# Mutating an antibody Fv against a bacterial relaxase

The site on this bacterial relaxase poses a problem of mixed chemistry. Acidic and basic side chains lie among prolines and leucines on a surface of helices and loops, so a binder must accommodate both charges as well as the nonpolar patches. All structures here are models, and each verdict on whether a mutation helps, harms or preserves binding comes from computation, not measurement.

Target sequence: MTYNLIERIENLRKNDKNKSCAAVVRYLRNEKHIKVNTSEFSLFARGTYDPPKSELVLSEADKLVTRWEHEAKYDTERNGSVTA

Starting Fv: VH: QVQLQQSDAELVKPGASVKISCKASGYTYTPPYLHWVKQKPEQGLEWIGYINLYSGKTKYNEKFKGKATLTADKSSSTAYMQLNSLTSEDSAVYFCKMGPEGYWGQGTTLTVSS VL: DIVMTQSQKFMSTSLGNRVSVTCKASQNIDDELAWFQQKPGQSPKTLIYSATERASGVPDRFTGSGSGTDFTLTINNVQSEDLAEYFCQQEYNWPLTFGGGTKLEIK

The predicted pose of the binder on its target:
Amino acid sequence: MTYNLIERIENLRKNDKNKSCAAVVRYLRNEKHIKVNTSEFSLFARGTYDPPKSELVLSEADKLVTRWEHEAKYDTERNGSVTA
Amino acid sequence: QVQLQQSDAELVKPGASVKISCKASGYTYTPPYLHWVKQKPEQGLEWIGYINLYSGKTKYNEKFKGKATLTADKSSSTAYMQLNSLTSEDSAVYFCKMGPEGYWGQGTTLTVSS
Amino acid sequence: DIVMTQSQKFMSTSLGNRVSVTCKASQNIDDELAWFQQKPGQSPKTLIYSATERASGVPDRFTGSGSGTDFTLTINNVQSEDLAEYFCQQEYNWPLTFGGGTKLEIK
């Protein structure tokens, strides 16, 4: 379930401090060319302000965070194998 | 990939109500907004509203408040649009749409005829 | 509501030509504009979002330009499969609103 982006990002940051809301916003601006700032992203992700562009912003953010979660799972499985 | 499957065409009498369905599959993004759009020949496209398939939250175009009622069944990922007090002005193709990439259903043709 | 105006309802062209479809908003909408293509008998398909960004799988002969109130979809090297109606849509404020459409005919 992908509707709690802030919590998902915070969980990722526990093991990689480069995974942040600011990093999501930079990706959206630089790679997806979406006009958004960190304040807007926070409001969109919390559901307290939902202009039409929030759908695009949250959709692309969800894709990125999902990719980060898959990468983190792969890294954990590899590191878990080495500890033995 | 997202797929939207709409219910079959409807032929109804003025004054009746109709309920059109849109079943979504394969979506993974947030928020899961499902939009409804009306298309009449020569009159273009009108946005009716959206429903969040997860929370049930809706937003309506003011023009369609009282005409359209949006609901969803979260367990089947199916959105419904009920249209009330039908007139010939309601005859159109109705689409559901999901995602900013514009995944569209195939359309449901509604014909309101005496 | 924000009114989106496509002043040309019909446009006719030949294969290989360049055509421009215009769309005007009744107020500033920044770059919050999408372009859709609808071929006869089909559902709409997104071509451009954020005024200039091509959706995945859209040929680079489709380009979007403009900001504020005046927007243009340009189709270079028109192909037979480009026979369609083209709509703009603003995504700046609720309710979402569409232009009236421009039908492209290919001689």
């Amino acid at each position: 379930m992908t509707y709690n982006l802030i919590e998902r990002i915070e969980n990722l940051r526990k093991n990689d401090k480069n995974k942040s809301c600011a990093a999501v916003v930079r990706y959206l601006r630089n790679e997806k060319h979406i006009k958004v700032n960190t304040s807007e992203f926070s409001l969109f992700a919390r559901g307290t302000y939902d202009p039409p562009k929030s759908e695009l912003v949250l959709s692309e953010a969800d894709k990125l965070v999902t990719r980060w979660e898959h990468e983190a799972k792969y890294d954990t499985e590899r590191n878990g194998s080495v500890t033995a | 990939q997202v797929q939207l499957q709409q219910s079959d065409a409807e032929l109804v009498k003025p004054g009746a109500s109709v309920k059109i369905s849109c079943k979504a599959s394969g979506y993974t993004y947030t928020p899961p907004y499902l939009h409804w759009v009306k298309q009449k020949p020569e009159q273009g496209l009108e946005w009716i509203g959206y429903i969040n398939l997860y929370s049930g939250k809706t937003k309506y175009n003011e023009k369609f408040k009282g005409k359209a009622t949006l609901t969803a069944d979260k367990s089947s990922s199916t959105a419904y649009m009920q249209l009330n007090s039908l007139t010939s002005e309601d005859s159109a193709v109705y689409f559901c749409k999901m995602g900013p990439e514009g995944y569209w259903g195939q359309g449901t043709t509604l014909t309101v005829s005496s | 509501d924000i009114v989106m105006t496509q002043s040309q309802k019909f446009m006719s062209t030949s294969l290989g030509n360049r055509v421009s479809v215009t769309c005007k908003a009744s107020q500033n909408i920044d770059d919050e504009l999408a372009w859709f293509q609808q071929k006869p008998g089909q559902s709409p398909k997104t071509l451009i979002y954020s005024a200039t960004e091509r959706a995945s799988g859209v040929p680079d002969r489709f380009t979007g330009s403009g900001s504020g109130t005046d927007f243009t979809l340009t189709i270079n090297n028109v192909q037979s499969e480009d026979l369609a109606e083209y709509f703009c849509q603003q995504e700046y404020n609720w309710p979402l609103t569409f232009g009236g459409g421009t039908k492209l005919e290919i001689k």

Residues are numbered sequentially along each chain, not by an antibody convention, and binder residues are labelled heavy or light. In the starting model, the heavy chain meets target D50, E55, L58 and S59, while the light chain covers target P51, P52 and L56. Each mutant is built on, and compared with, the working design, which is the best so far.

## 1. Light E32L/E53K

With light E32L/E53K, the modelled interface improves. Light L32 in CDR-L1 packs against target K53, which the glutamate only grazed. Light K53 in CDR-L2 gains a hydrogen bond to the backbone of target K32, where the glutamate had no stable partner.

Leucine plausibly suits the hydrocarbon stem of a lysine, and an amine can donate to a backbone carbonyl as a carboxylate cannot. Either may explain the gain, and both enter the working design.

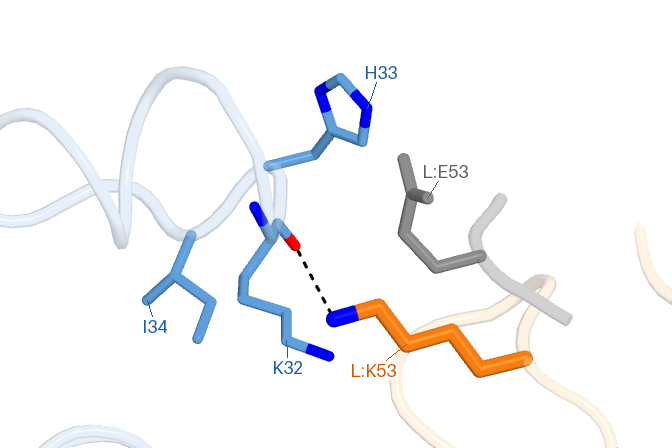
Light E53K beside target K32, H33 and I34, with the old side chain gray, the new one orange and target residues blue. Each close-up shows one of several predicted models, with close polar atoms joined by dashes; the text counts only contacts that most of the models share.

## 2. Heavy Y54G/light D30F

Heavy Y54G/light D30F ranks lower. Glycine removes the CDR-H2 ring that rested on target Y3, and phenylalanine gives up the CDR-L1 salt bridge to target K35 without finding a replacement. Light K53 picks up contacts with target H33, but these apparently do not compensate. The working design stays unchanged.

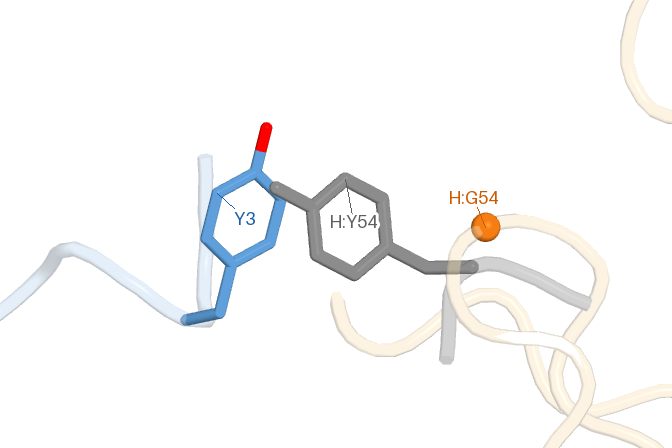
Heavy Y54G with target Y3.

## 3. Heavy Y54H/light W94Y

Heavy Y54H/light W94Y ranks about level and is not adopted. Histidine still packs against target Y3. In CDR-L3, tyrosine reproduces tryptophan's hydrogen bond to the target D50 backbone and its packing on target P51 and P52, while heavy E101 gains a salt bridge to target K63. Both mutated positions seem to accept another ring that does the same job.

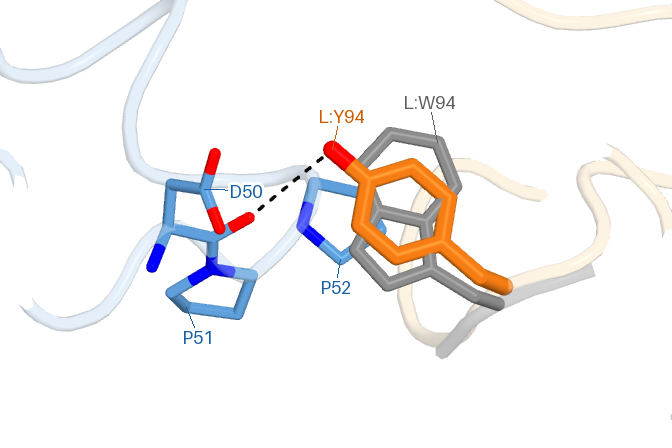
Light W94Y with target D50, P51 and P52.

## 4. Heavy Y29F/light E91Q

Heavy Y29F/light E91Q is expected to be a stronger binder and becomes the working design. Heavy F29 in CDR-H1 brushes target S59, whereas the tyrosine had no steady contact. Light Q91 in CDR-L3 stays as marginal to target P52 and K53 as the glutamate was, and heavy G99 loses its backbone hydrogen bond to target E55.

These contacts do not explain the gain. Removing a hydroxyl or a charge might ease burial, but that is conjecture.

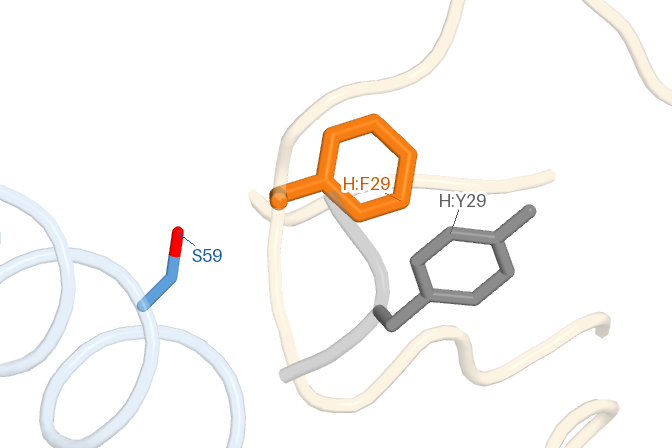
Heavy Y29F near target S59, with the old binder superimposed on the new pose.

## 5. Heavy Y33F/light K53E

The modelled interface deteriorates with heavy Y33F/light K53E, so neither mutation is kept. Phenylalanine in CDR-H1 packs against target E55 as tyrosine did. Restoring glutamate at light 53, however, removes the hydrogen bond to the target K32 backbone. Heavy T30 also loses its backbone hydrogen bond to target S59, although heavy P100 gains packing on target E55. The result agrees with a useful role for light K53 without isolating it.

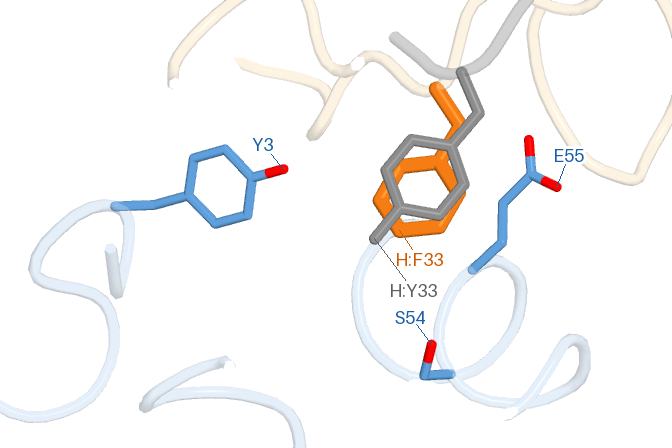
Heavy Y33F with target Y3, S54 and E55.

## 6. Heavy K59R/light N93L

Heavy K59R/light N93L leaves predicted binding essentially unchanged. Arginine preserves the lysine's salt bridge from CDR-H2 to target D50, as befits an exchange of positive charges. Leucine, like asparagine, only skims target P52 from CDR-L3. The working design is retained.

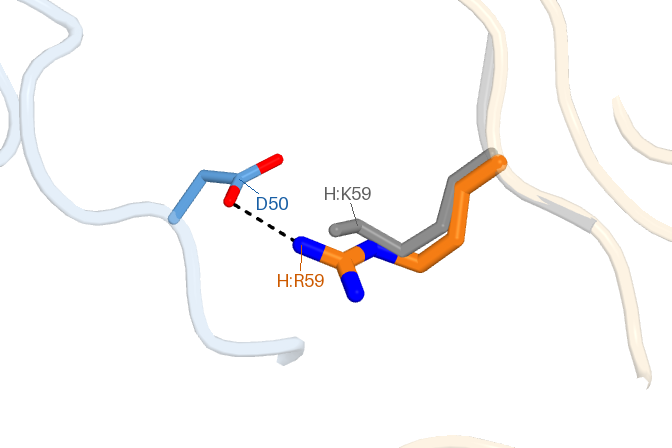
Heavy K59R with target D50.

## 7. Heavy P100L/light N93M

Heavy P100L/light N93M is expected to be a weaker binder and is set aside. Proline in CDR-H3 lies against target L56 and S59, whereas leucine packs on E55 and L56. The bond between the heavy T30 and target S59 backbones disappears, while heavy E101 and light Y49 gain polar contacts with target K63 and E60, respectively.

Light M93 remains peripheral to target P52. The likelier cause is therefore the loss of proline, whose compact ring may hold the loop against the helix.

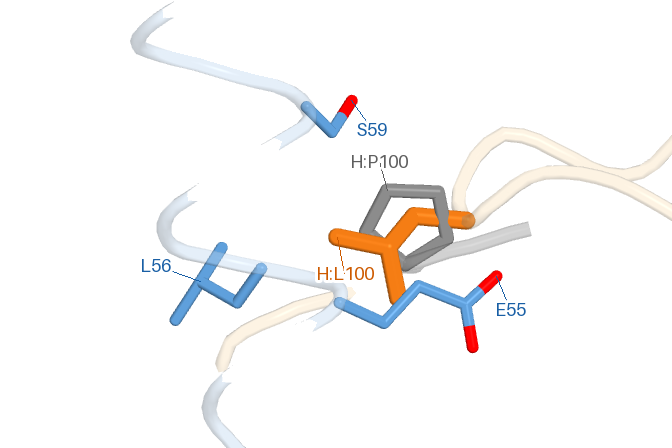
Heavy P100L with target E55, L56 and S59.

## 8. Heavy G99N/light D30S

Heavy G99N/light D30S ranks below the working design and is dropped. Asparagine in CDR-H3 makes no more of target E55 than glycine did, and heavy T30 again loses its backbone bond. Serine at light 30, shorter and uncharged, forfeits the salt bridge and close packing with target K35. The lost charge pair and a disturbed CDR-H3 are both plausible causes.

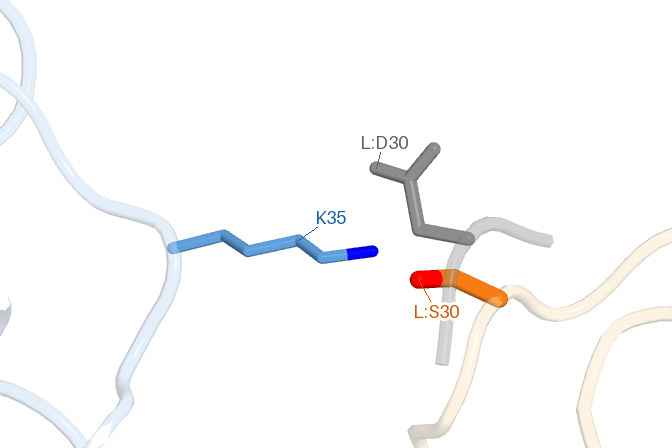
Light D30S with target K35.

## 9. Heavy Y33H/Y50R

The modelled interface holds steady with heavy Y33H/Y50R. Histidine maintains the packing on target E55. In CDR-H2, arginine turns tyrosine's hydrogen bond to target D50 into a salt bridge, but heavy K57 loses its own bridge to that residue. One cation may simply displace another at the same carboxylate. The mutations are not carried forward.

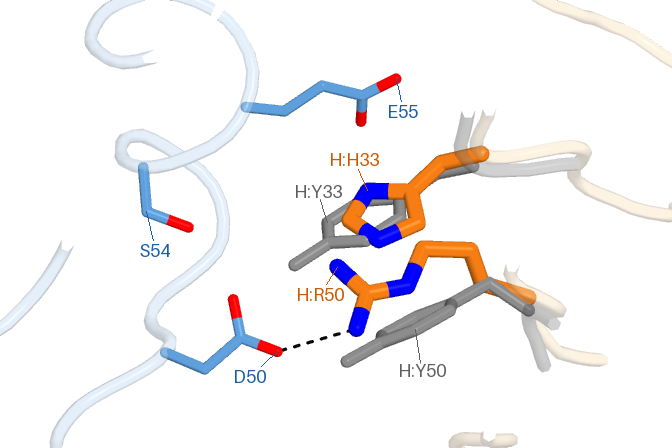
Heavy Y33H/Y50R with target D50, S54 and E55.

## 10. Heavy G99F/light Y92K

Heavy G99F/light Y92K ranks far lower and is discarded. Phenylalanine adds packing on target E55 and L56, but the heavy T30 backbone bond and the light D30 salt bridge both vanish. In CDR-L3, lysine keeps a glancing contact with target P52 and loses tyrosine's with P51. Losses in both chains suggest that bulk at heavy 99 shifts the fit, though the lysine may contribute.

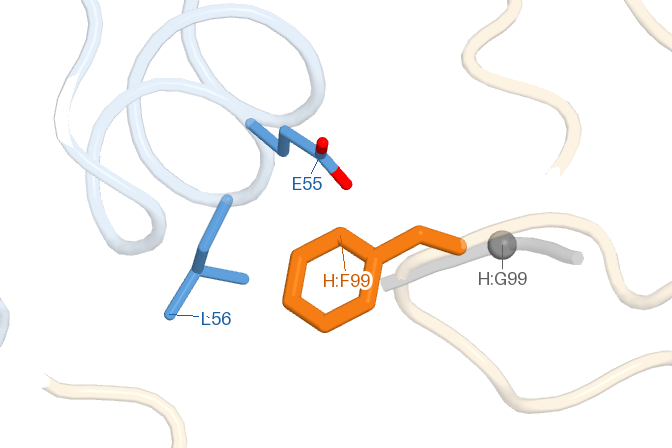
Heavy G99F with target E55 and L56.

## 11. Heavy T30P/light D30K

With heavy T30P/light D30K, the modelled interface deteriorates sharply. Heavy P30 loses the backbone bond to target S59, perhaps because proline lacks an amide hydrogen and constrains the loop. Neighbouring heavy P31 comes away from target L58.

Light K30 replaces the charge that paired with target K35 by a like charge, and the contact disappears. Hydrogen bonds gained from heavy Y33 to target S54 and from heavy G99 to target E55 do not rescue the mutant, which is not kept.

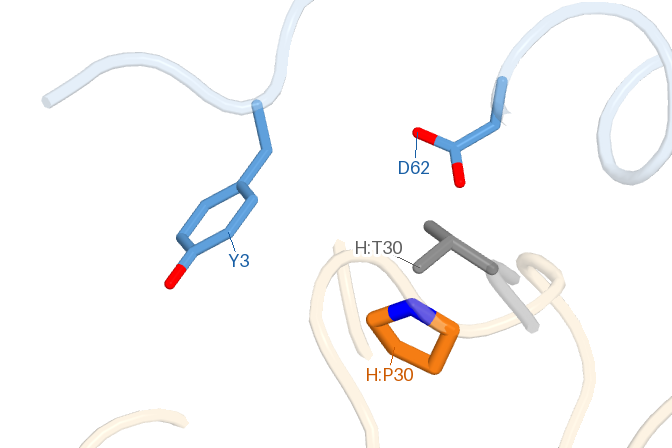
Heavy T30P with target Y3 and D62.

## 12. Heavy Y50W/light L32I

Weaker binding is expected for heavy Y50W/light L32I, and the working design stands. Tryptophan rests against target D50 without the hydrogen bond that tyrosine made. Isoleucine, which branches closer to the backbone than leucine, scarcely reaches target K53. Each keeps the general character of its predecessor but seems to miss the required geometry.

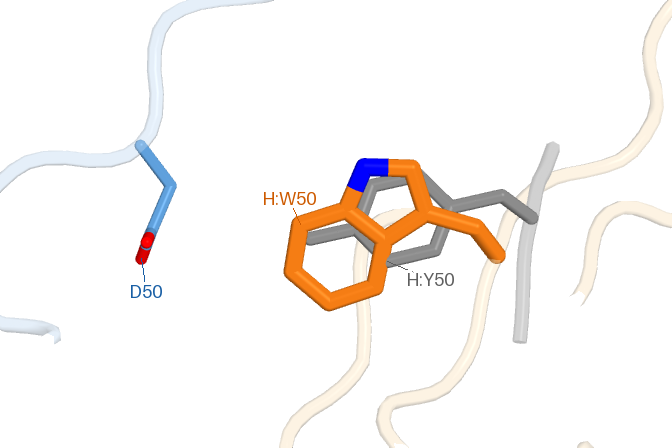
Heavy Y50W with target D50.

## 13. Heavy T30Y/Y33K

Heavy T30Y/Y33K ranks higher and becomes the working design. Heavy Y30 keeps the backbone bond to target S59 and adds packing against target Y3 and D62. Heavy K33 still lies along target E55 and now forms a salt bridge with target D50. Heavy P31 also gains packing on target E55.

Both mutations add interactions while preserving the old ones, which probably explains the gain, although their shares cannot be separated.

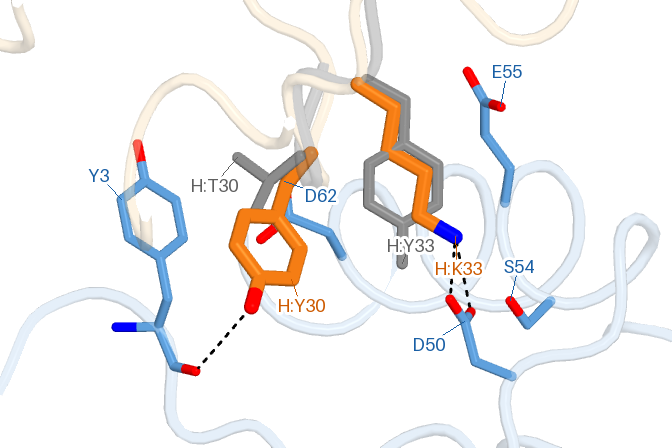
Heavy T30Y/Y33K with target Y3, D50, S54, E55 and D62.

## 14. Heavy Y30K/light W94Q

Heavy Y30K/light W94Q is expected to be a much weaker binder and is rejected. Heavy K30 touches target T2 but abandons Y3, D62 and the S59 backbone bond. Light Q94 retains packing on target P52 while losing P51 and the bond to the D50 backbone. Heavy K57 also loses its salt bridge, though light Y49 gains packing on target L56. Flexible polar chains appear to be poor substitutes for these broad rings.

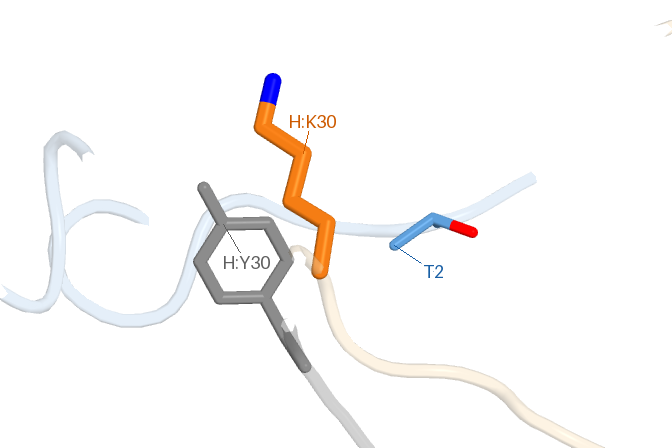
Heavy Y30K near target T2, with the old binder superimposed on the new pose.

## 15. Heavy G99E/light S50R

Heavy G99E/light S50R falls far down the ranking and is not adopted. Glutamate presses against target E55, bringing like charges together. In CDR-L2, arginine packs on target L56, which serine only brushed, and bonds to the backbones of target K32 and H33, while light K53 loses its bond to K32. Crowding and repulsion at heavy 99 are plausible causes, but the arginine cannot be excluded.

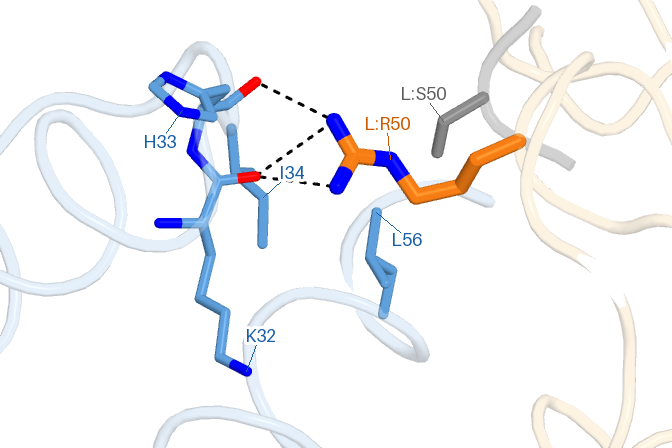
Light S50R with target K32, H33, I34 and L56.

## What the predictions favor

The best design is mutant 13, which carries heavy Y29F/T30Y/Y33K and light E32L/E53K/E91Q. It ranks far above the starting Fv, and its interface is predicted with confidence.

Final Fv: VH: QVQLQQSDAELVKPGASVKISCKASGYTFYPPKLHWVKQKPEQGLEWIGYINLYSGKTKYNEKFKGKATLTADKSSSTAYMQLNSLTSEDSAVYFCKMGPEGYWGQGTTLTVSS VL: DIVMTQSQKFMSTSLGNRVSVTCKASQNIDDLLAWFQQKPGQSPKTLIYSATKRASGVPDRFTGSGSGTDFTLTINNVQSEDLAEYFCQQQYNWPLTFGGGTKLEIK

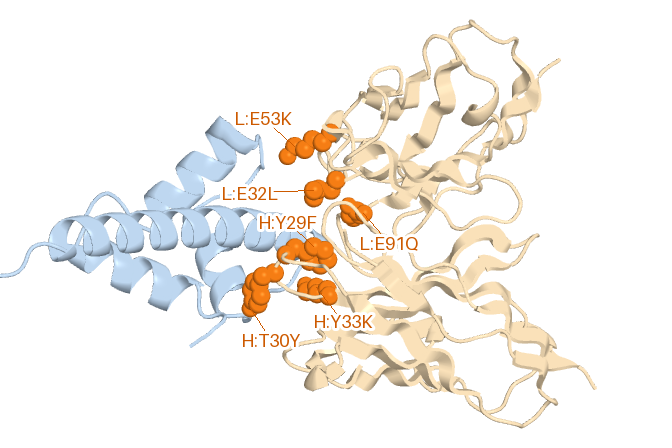
The final complex, with the target pale blue, the binder pale orange and side chains that differ from the start as orange spheres.

Because mutations came in pairs, individual preferences remain inferences. Around target D50, the predictions favor cations and hydrogen-bond donors, supplied by heavy K33, Y50 and K57. Along the target helix, they favor heavy H35 bonding to E55, compact prolines at heavy 31 and 100, and a tyrosine at heavy 30 that covers Y3 and D62 while its backbone bonds to S59.

In the light chain, they favor aspartate at 30 for target K35, leucine at 32 for target K53, and lysine at 53 for the target K32 backbone. The target prolines suit a hydrogen-bonding aromatic at light 94, with light L96 alongside.

The changes to avoid are side chains at heavy G99, loss of the acid at light 30, flexible polar replacements for the rings at heavy 30 and light 94, and anything that breaks the backbone bond to target S59.